Engineer: The target is a PTS system protein from Bacillaceae, possibly a single domain of it: MKNILLACSSGMSTSLLVTKMEEVAKEQGIEVNIWAVGQDKAQTEMEKADVLLIGPQMRFMKKKFEKMASEYNLPLDVIDPVAYGRVDGKAVLNKALELIGD

The starting antibody Fv is: VH: EVQLQQSGPGLVKPSQTLSLTCAISGDSINKATVNWNWIRQSPSRGLEWLGRTYYSSDWDNDYAVSVKSRITINPDTSKNQFSLQLNSVTPEDTAVYYCARKGRSRKPGEGSRAFGVWGQGTMVTVSS VL: QAVVTQPASVSGSPGQSITISCTGTSSDVGSFNYVSWYQQHPGKAPKLIIYEASKRLSGISYRFSGSKSGNTASLTISGLQAEDEANYYCSSLPGSGSFGGGTKVTVL

Computed backbone of the complex, before any changes:
């Protein structure tokens, strides 16, 4: 139901974060579709998303992604580095849901 | 029901600044899924998008290349309004000016990623 | 920038169907479904009728339908009526300022 796109550098940490977010969503009874892409695919994948979360290592891309996302009315933010490093699926999911605003 | 109400003078002298305001009712200006646009229409150019203001993590703007050096669009969150300033106008800037809301909705039939709500239009004539 | 192209005019008789084309490029109309259509009667602001290439805004007659093939989007008005006489504009994402030149629909 809610489509959450992560623009992250590749790695095991991103896969684990997605899994943790999915676990929290299941506990809360929220249907989500969560996937991650590298920066090359982010623009084309934005059309499918309800929110974009940017990995902390790609913070320097934030303004460029904001310009792209404004075309699609897509809310976005950079994932809190502490939450990312702790693999805090709840904090990251809650931020995504807050940005969607539903 | 979201409504946009425009205000501002309809006559501006060449070389001066065109200023218009768009007041928003039924919605909040600082929604992250919405951007706030100015579009003008003339017989010679049809509909021409001028620019937008939007809020993500901060306020930002995008402007059409044709007017980028002369245009400013500002939000006023305390008044739930946004404005257009176009500097150094010429008779070629004579047009009907519209503000317009472009939003995102997952609900069928509400419109998404399109200009779903328009102001009433303001005819602006640039003449001495 | 990527500009969509429309015919200047289209005409039809009451009860007939007409189609208005909106031609872009592989980078906009061809790659994305973010084509929108606007109807404008004289002296009035434009009114959104179709969004996301084929979705009708609530309250818009089923006589209006949108489609897309390749780099061309189309608006079809079936069962043409006198009140359909207006100007019609398309717009596509991505590409700020990408309204078509408009198509005047005349009901004969």
């Amino acid at each position: 139901m809610k489509n959450i796109l992560l623009a992250c550098s590749s790695g095991m940490s991103t896969s684990l974060l997605v899994t943790k977010m999915e676990e929290v969503a299941k506990e809360q009874g929220i249907e989500v579709n969560i996937w991650a892409v590298g920066q090359d695919k982010a623009q084309t994948e934005m059309e499918k998303a309800d929110v974009l979360l940017i990995g902390p290592q790609m913070r320097f891309m934030k303004k460029k992604f904001e310009k792209m996302a404004s075309e699609y009315n897509l809310p976005l933010d950079v994932i809190d580095p502490v939450a990312y490093g702790r693999v805090d699926g709840k904090a990251v999911l809650n931020k995504a849901l807050e940005l969607i605003g539903d | 029901e979201v409504q946009l109400q425009q205000s501002g003078p309809g006559l501006v002298k060449p070389s001066q600044t065109l200023s218009l305001t768009c007041a928003i009712s039924g919605d909040s200006i600082n929604k992250a899924t919405v951007n706030w646009n100015w579009i003008r229409q003339s017989p010679s150019r049809g509909l021409e998008w001028l620019g937008r203001t939007y809020y993500s993590s901060d306020w930002d703007n995008d402007y059409a290349v044709s007017v980028k050096s002369r245009i400013t669009i500002n939000p006023d969150t305390s008044k739930n309004q946004f404005s257009l300033q176009l500097n150094s106008v010429t008779p070629e800037d004579t047009a009907v000016y519209y503000c317009a809301r472009k939003g995102r909705s997952r609900k069928p039939g509400e419109g998404s990623r399109a200009f779903g709500v328009w102001g009433q239009g303001t005819m602006v004539t640039v003449s001495s | 920038q990527a500009v969509v192209t429309q015919p200047a005019s289209v005409s039809g008789s009451p009860g007939q169907s007409i189609t208005i084309s909106c031609t872009g490029t592989s980078s906009d109309v061809g790659s994305f479904n973010y084509v929108s259509w606007y109807q404008q009667h004289p002296g009035k602001a434009p009114k959104l009728i179709i969004y996301e290439a084929s979705k009708r805004l609530s309250g818009i007659s089923y006589r209006f339908s949108g489609s897309k093939s390749g780099n061309t989007a189309s608006l079809t008005i079936s069962g043409l009526q006198a009140e359909d006489e207006a100007n019609y504009y398309c717009s596509s994402l991505p590409g700020s300022g990408s309204f078509g030149g408009g198509t005047k629909v005349t009901v004969l």

All structures and outcomes here are computed predictions, with no experimental confirmation.

Engineer: The first mutation is H:Y54P, with H: and L: marking the antibody's heavy and light chains, each numbered sequentially. This CDR-H2 tyrosine rests against the target's S70. Is binding better or worse?

Analyst: Neither; predicted binding is about equal, so the starting design remains the reference. The proline makes no consistent contact and the antibody sits differently, so this says little about what the original pose needs.

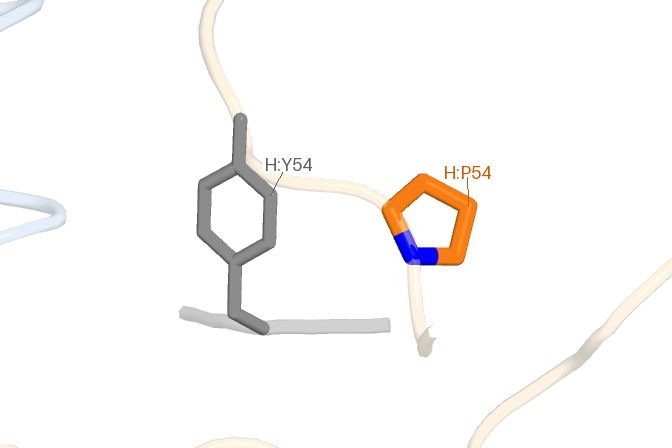
H:Y54P, with the old binder laid onto the new pose and the old side chain gray, the new orange and target residues blue, though none is close enough to appear here. The close-ups each come from a single predicted structure, whose polar contacts are dashed; the text goes by what most predictions agree on, which may be fewer bonds.

Engineer: Next is H:G103K/L:P94E. The CDR-H3 glycine grazes the target's N73, and the CDR-L3 proline grazes E71 and Y72. Will the target be bound less tightly?

Analyst: Yes, far less tightly in the prediction, and no reliable pose emerges. Lysine may crowd the loop, or glutamate may repel E71, but this round cannot separate the two.

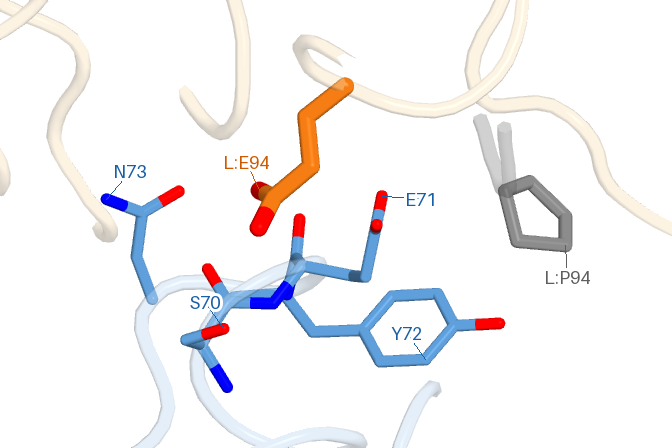
L:P94E laid onto the earlier pose, beside target residues S70, E71, Y72 and N73.

Engineer: In CDR-H2, H:D58 lies near the target's E66, another negative charge. Does H:D58E leave binding unchanged?

Analyst: Yes, essentially unchanged as modelled, so the aspartate stays. The longer glutamate reaches the target's K63 for a salt bridge, and H:R106 and L:N33 gain hydrogen bonds, while H:K102 loses its packing against N73. These contacts don't add up to a gain.

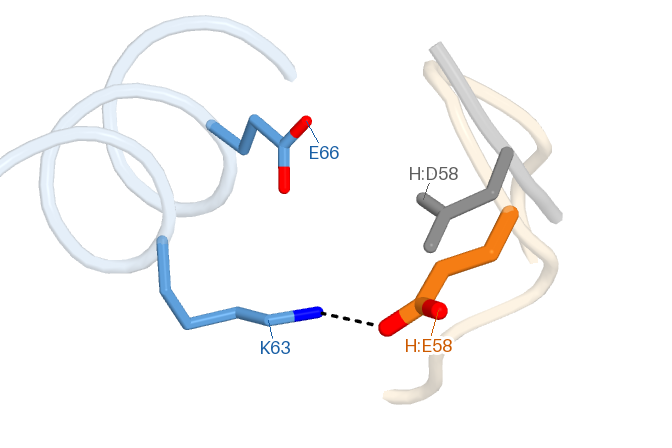
H:D58E with target residues K63 and E66.

Engineer: Judge L:G30R/L:S31G, in CDR-L1. The glycine has no consistent contact, and the serine just brushes the target's E47. Does binding drop?

Analyst: No, predicted binding climbs, and this pair becomes the reference. The arginine lightly touches the target's Q43, T44 and E47, while the new glycine makes no lasting contact. H:R106 gains a hydrogen bond to the M1 backbone, and L:F32 stops packing on E47. Positive charge may suit this acidic patch, or the relocated glycine may reshape the loop; neither mutation can be credited alone.

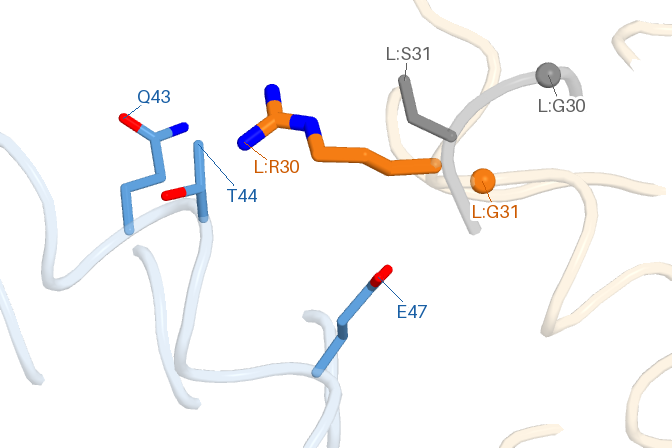
L:G30R/L:S31G near target residues Q43, T44 and E47, with the old binder laid onto the new pose.

Engineer: H:R52, in CDR-H2, hydrogen-bonds to the target's S70 and forms a salt bridge with E71. How would H:R52H change engagement?

Analyst: It sharply weakens predicted engagement, leaving no dependable pose. Histidine is shorter and mostly neutral, so it probably cannot replace arginine's reach and charge against this helix.

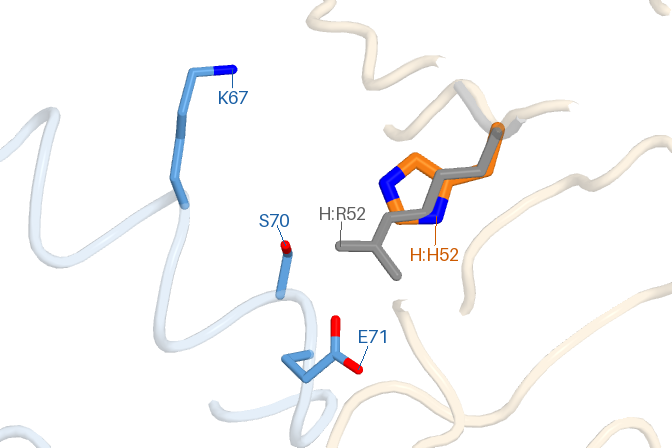
H:R52H laid onto the earlier pose, with target residues K67, S70 and E71.

Engineer: In CDR-H1, H:T33 packs against the target's P75, and its backbone hydrogen-bonds to N73. How should H:T33V rank against the reference?

Analyst: Above it in predicted binding, so valine is carried forward. It keeps both contacts and adds packing on N73. Swapping a hydroxyl for a methyl preserves the branched shape and plausibly suits the nonpolar P75. Neighbors shift too: H:R52 gains hydrogen bonds to the K67 and S70 backbone, while H:D60 and H:N61 let go of K67.

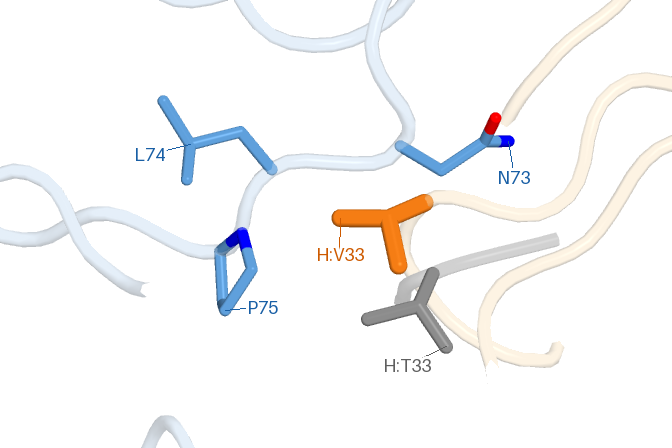
H:T33V with target residues N73, L74 and P75.

Engineer: H:S57, in CDR-H2, hydrogen-bonds to the target's E66. Tell me whether H:S57F makes binding better or worse.

Analyst: Much worse, by prediction, with no trustworthy pose. Phenylalanine cannot make the hydroxyl's hydrogen bond, and its ring is probably too bulky for this polar spot.

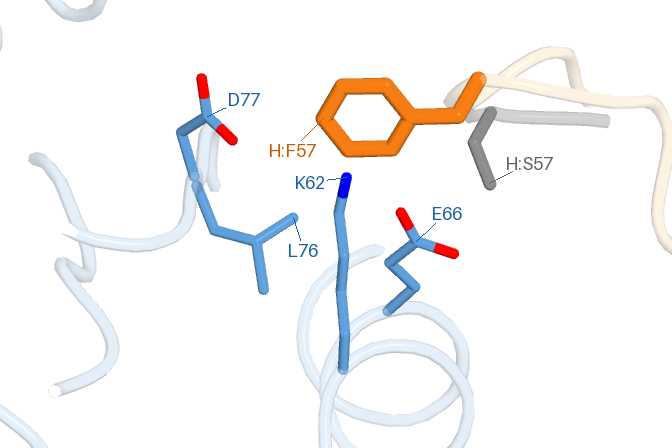
H:S57F laid onto the earlier pose, with target residues K62, E66, L76 and D77.

Engineer: H:Y54 still lies against the target's S70. Will the target be bound less tightly after H:Y54N?

Analyst: Yes, the predicted loss is large, and the complex has no convincing pose. A small polar amide probably cannot supply the packing surface this arrangement uses. Proline also lacked the aromatic ring, but it held level in a different pose.

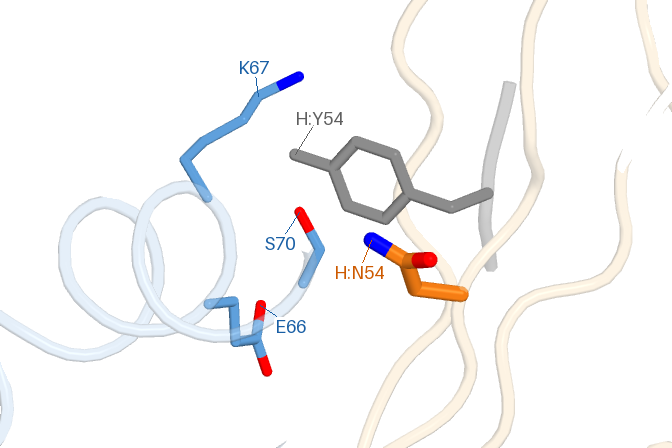
H:Y54N with target residues E66, K67 and S70.

Engineer: Now H:R106K/L:L93I. The CDR-H3 arginine forms a salt bridge with the target's D50 and packs on I100; the CDR-L3 leucine skims Y72. Is binding unchanged?

Analyst: Yes, computed binding is about the same, and the reference stands. Lysine gives up the bridge and only brushes I100 and D102, while isoleucine packs on E71 and Y72. H:R52 also loses some contact with S70. A gain may offset a loss, or both mutations may matter little.

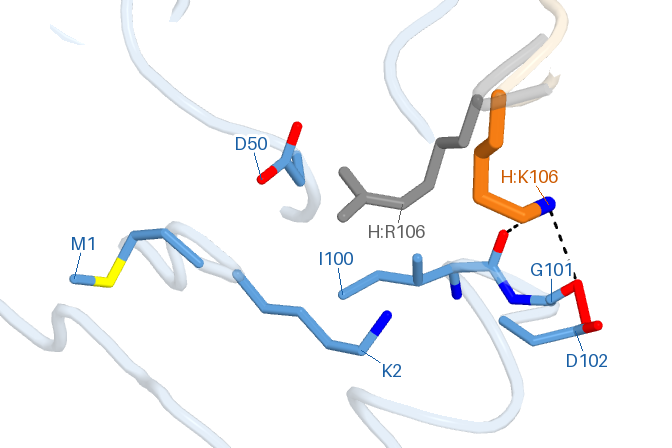
H:R106K with nearby target residues, including K2, D50, I100 and D102.

Engineer: Judge H:S57R, which replaces the serine hydrogen-bonded to the target's E66. Does binding drop?

Analyst: Yes, predicted binding drops steeply, and no pose is reliable. Arginine could in principle pair with E66, but the target's positive K62 is also nearby. Since phenylalanine fares as poorly, limited room is the simpler inference.

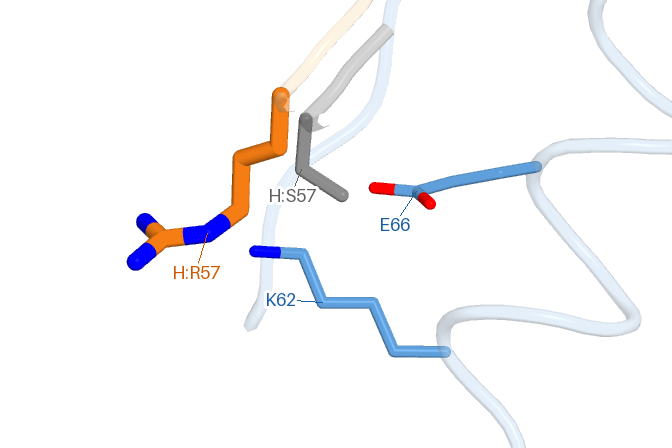
H:S57R laid onto the earlier pose, with target residues K62 and E66.

Engineer: H:R113, in CDR-H3, packs on the target's Y72 and hydrogen-bonds to the backbone of A49 and Y72. How would H:R113E change engagement?

Analyst: It greatly weakens modelled engagement, with no settled pose. Glutamate cannot donate hydrogen bonds to backbone carbonyls, and it brings negative charge toward the target's E47, D50 and E71. Both probably hurt.

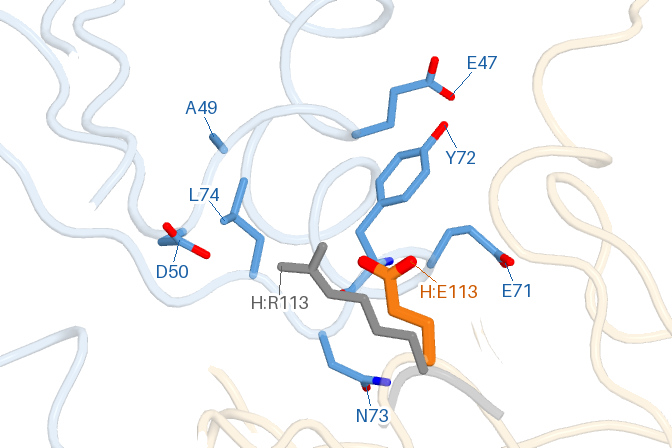
H:R113E among target residues including E47, A49, D50, E71 and Y72.

Engineer: How should H:Y54F rank? It removes the hydroxyl from the tyrosine lying on the target's S70.

Analyst: Above the reference in predicted binding, and it takes over that role. The ring now packs on both K67 and S70. H:D60 regains a salt bridge with K67, H:N61 regains its backbone hydrogen bond there, and L:N33 hydrogen-bonds to E47. Together with the asparagine result, this suggests that this pose benefits from the ring and has no need of the hydroxyl.

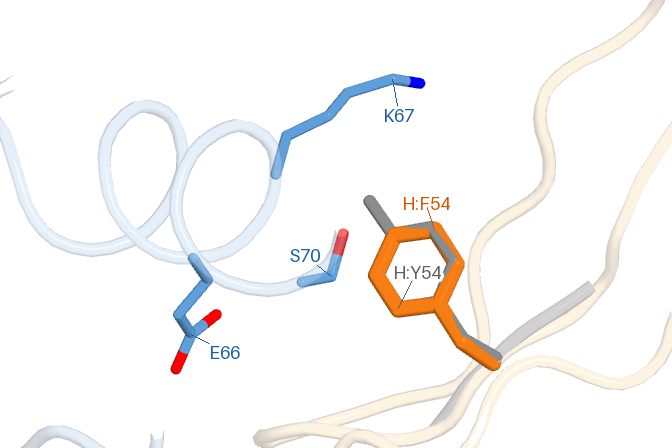
H:Y54F with target residues E66, K67 and S70.

Engineer: H:G103 has only a glancing contact with the target's N73. Is binding better or worse with H:G103S?

Analyst: Far worse in the prediction, with no credible pose. So light a contact doesn't explain that. The loop may need glycine's backbone flexibility, or lack room for any side chain, which would also fit the earlier variant with lysine here.

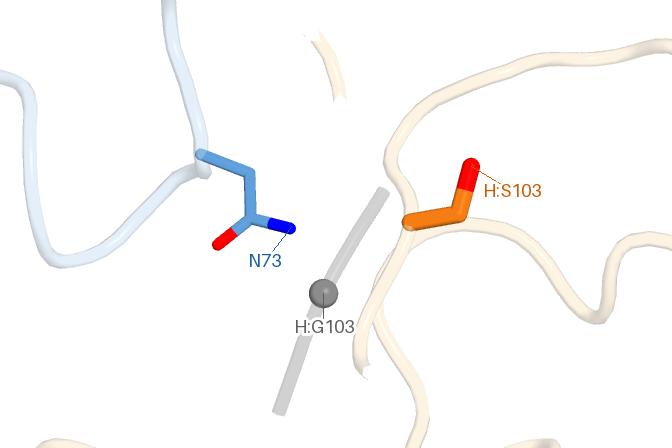
H:G103S beside target residue N73.

Engineer: Next comes H:V33F/H:R104L. The valine packs on the target's N73 and L74, with a backbone hydrogen bond to N73. The CDR-H3 arginine forms a salt bridge with D50 and packs on N73 and P75. Will binding be less tight?

Analyst: Yes, it is predicted to be much less tight. Phenylalanine keeps valine's contacts and extends to P75 and L76, while leucine retains only the packing on N73. Losing the D50 bridge is a plausible cause, but the larger ring could also be responsible. Extra packing does not guarantee a better design.

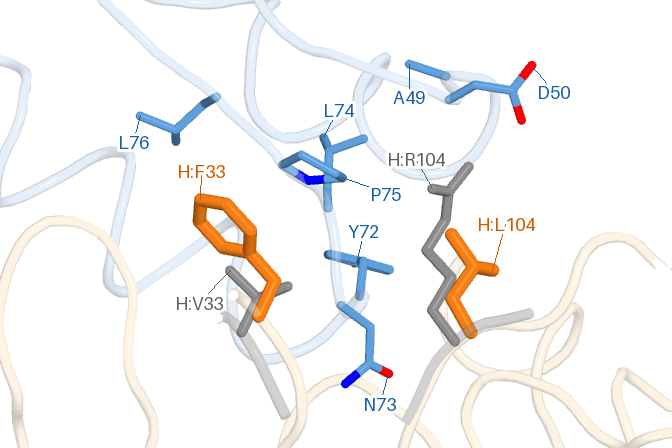
H:V33F/H:R104L with target residues including D50, N73, L74, P75 and L76.

Engineer: In CDR-L1, L:Y34 packs on the target's E47 and Y72 and hydrogen-bonds to the E47 backbone. Does L:Y34L leave binding unchanged?

Analyst: No, predicted binding goes up, giving a new reference. Leucine keeps the packing but loses the hydrogen bond, and H:R113 loses its bonds to the A49 and Y72 backbone. The contacts don't explain the gain; a smaller nonpolar side chain may simply fit better.

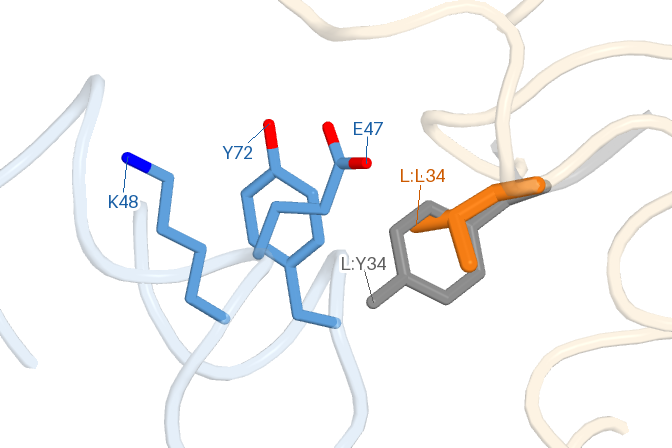
L:Y34L with target residues E47, K48 and Y72.

Engineer: H:R113 now hydrogen-bonds to the target's E47 backbone and still packs on Y72. Judge H:R113N: does binding drop?

Analyst: Yes, computed binding falls a long way. Asparagine only grazes Y72 and N73. It is neutral, so repulsion alone cannot account for both substitutions here; arginine's length, charge and hydrogen bonding probably matter.

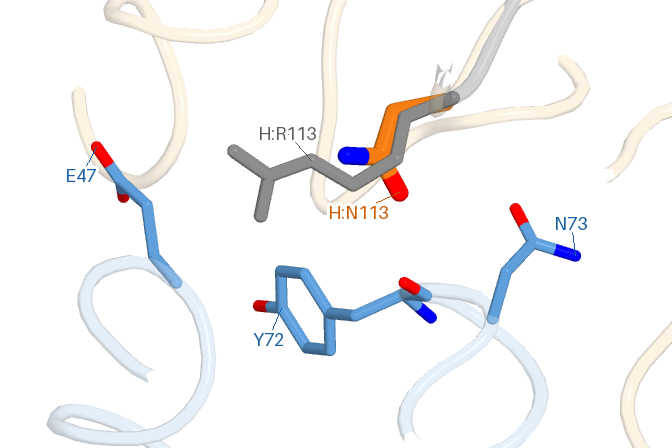
H:R113N with target residues E47, Y72 and N73.

Engineer: Which design is best overall?

Analyst: The one carrying L:G30R/L:S31G, H:T33V, H:Y54F and L:Y34L. It has a confident modelled interface and far better predicted binding than the start: VH: EVQLQQSGPGLVKPSQTLSLTCAISGDSINKAVVNWNWIRQSPSRGLEWLGRTFYSSDWDNDYAVSVKSRITINPDTSKNQFSLQLNSVTPEDTAVYYCARKGRSRKPGEGSRAFGVWGQGTMVTVSS VL: QAVVTQPASVSGSPGQSITISCTGTSSDVRGFNLVSWYQQHPGKAPKLIIYEASKRLSGISYRFSGSKSGNTASLTISGLQAEDEANYYCSSLPGSGSFGGGTKVTVL

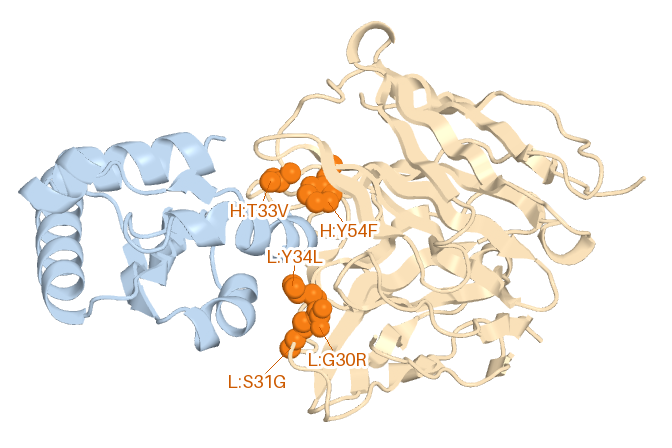
The whole final complex, with the target pale blue, the binder pale orange and side chains that differ from the start as orange spheres.

Engineer: What does this target want from a binder?

Analyst: The predictions favor a grip on the target's helix from K63 to Y72, the loop after it, and the acidic E47 and D50. Long, positive side chains suit much of this surface: H:R52 against S70 and E71, H:R113 against E47 and Y72, and probably H:R104 at D50. L:R30 ends up pairing with E71, though its own contribution is never isolated. The target's K63 and K67 are met by acidic H:D58 and H:D60.

They also favor nonpolar packing of the right size: valine at H:33 against N73 and L74, phenylalanine at H:54 against K67 and S70, and leucine at L:34 against E47 and Y72. Small residues appear necessary elsewhere, with serine at H:57 bonding to E66 and glycine at H:103. The changes to avoid are bulk at H:57, a side chain at H:103, a small polar residue at H:54, and shorter or oppositely charged replacements for H:R52 and H:R113.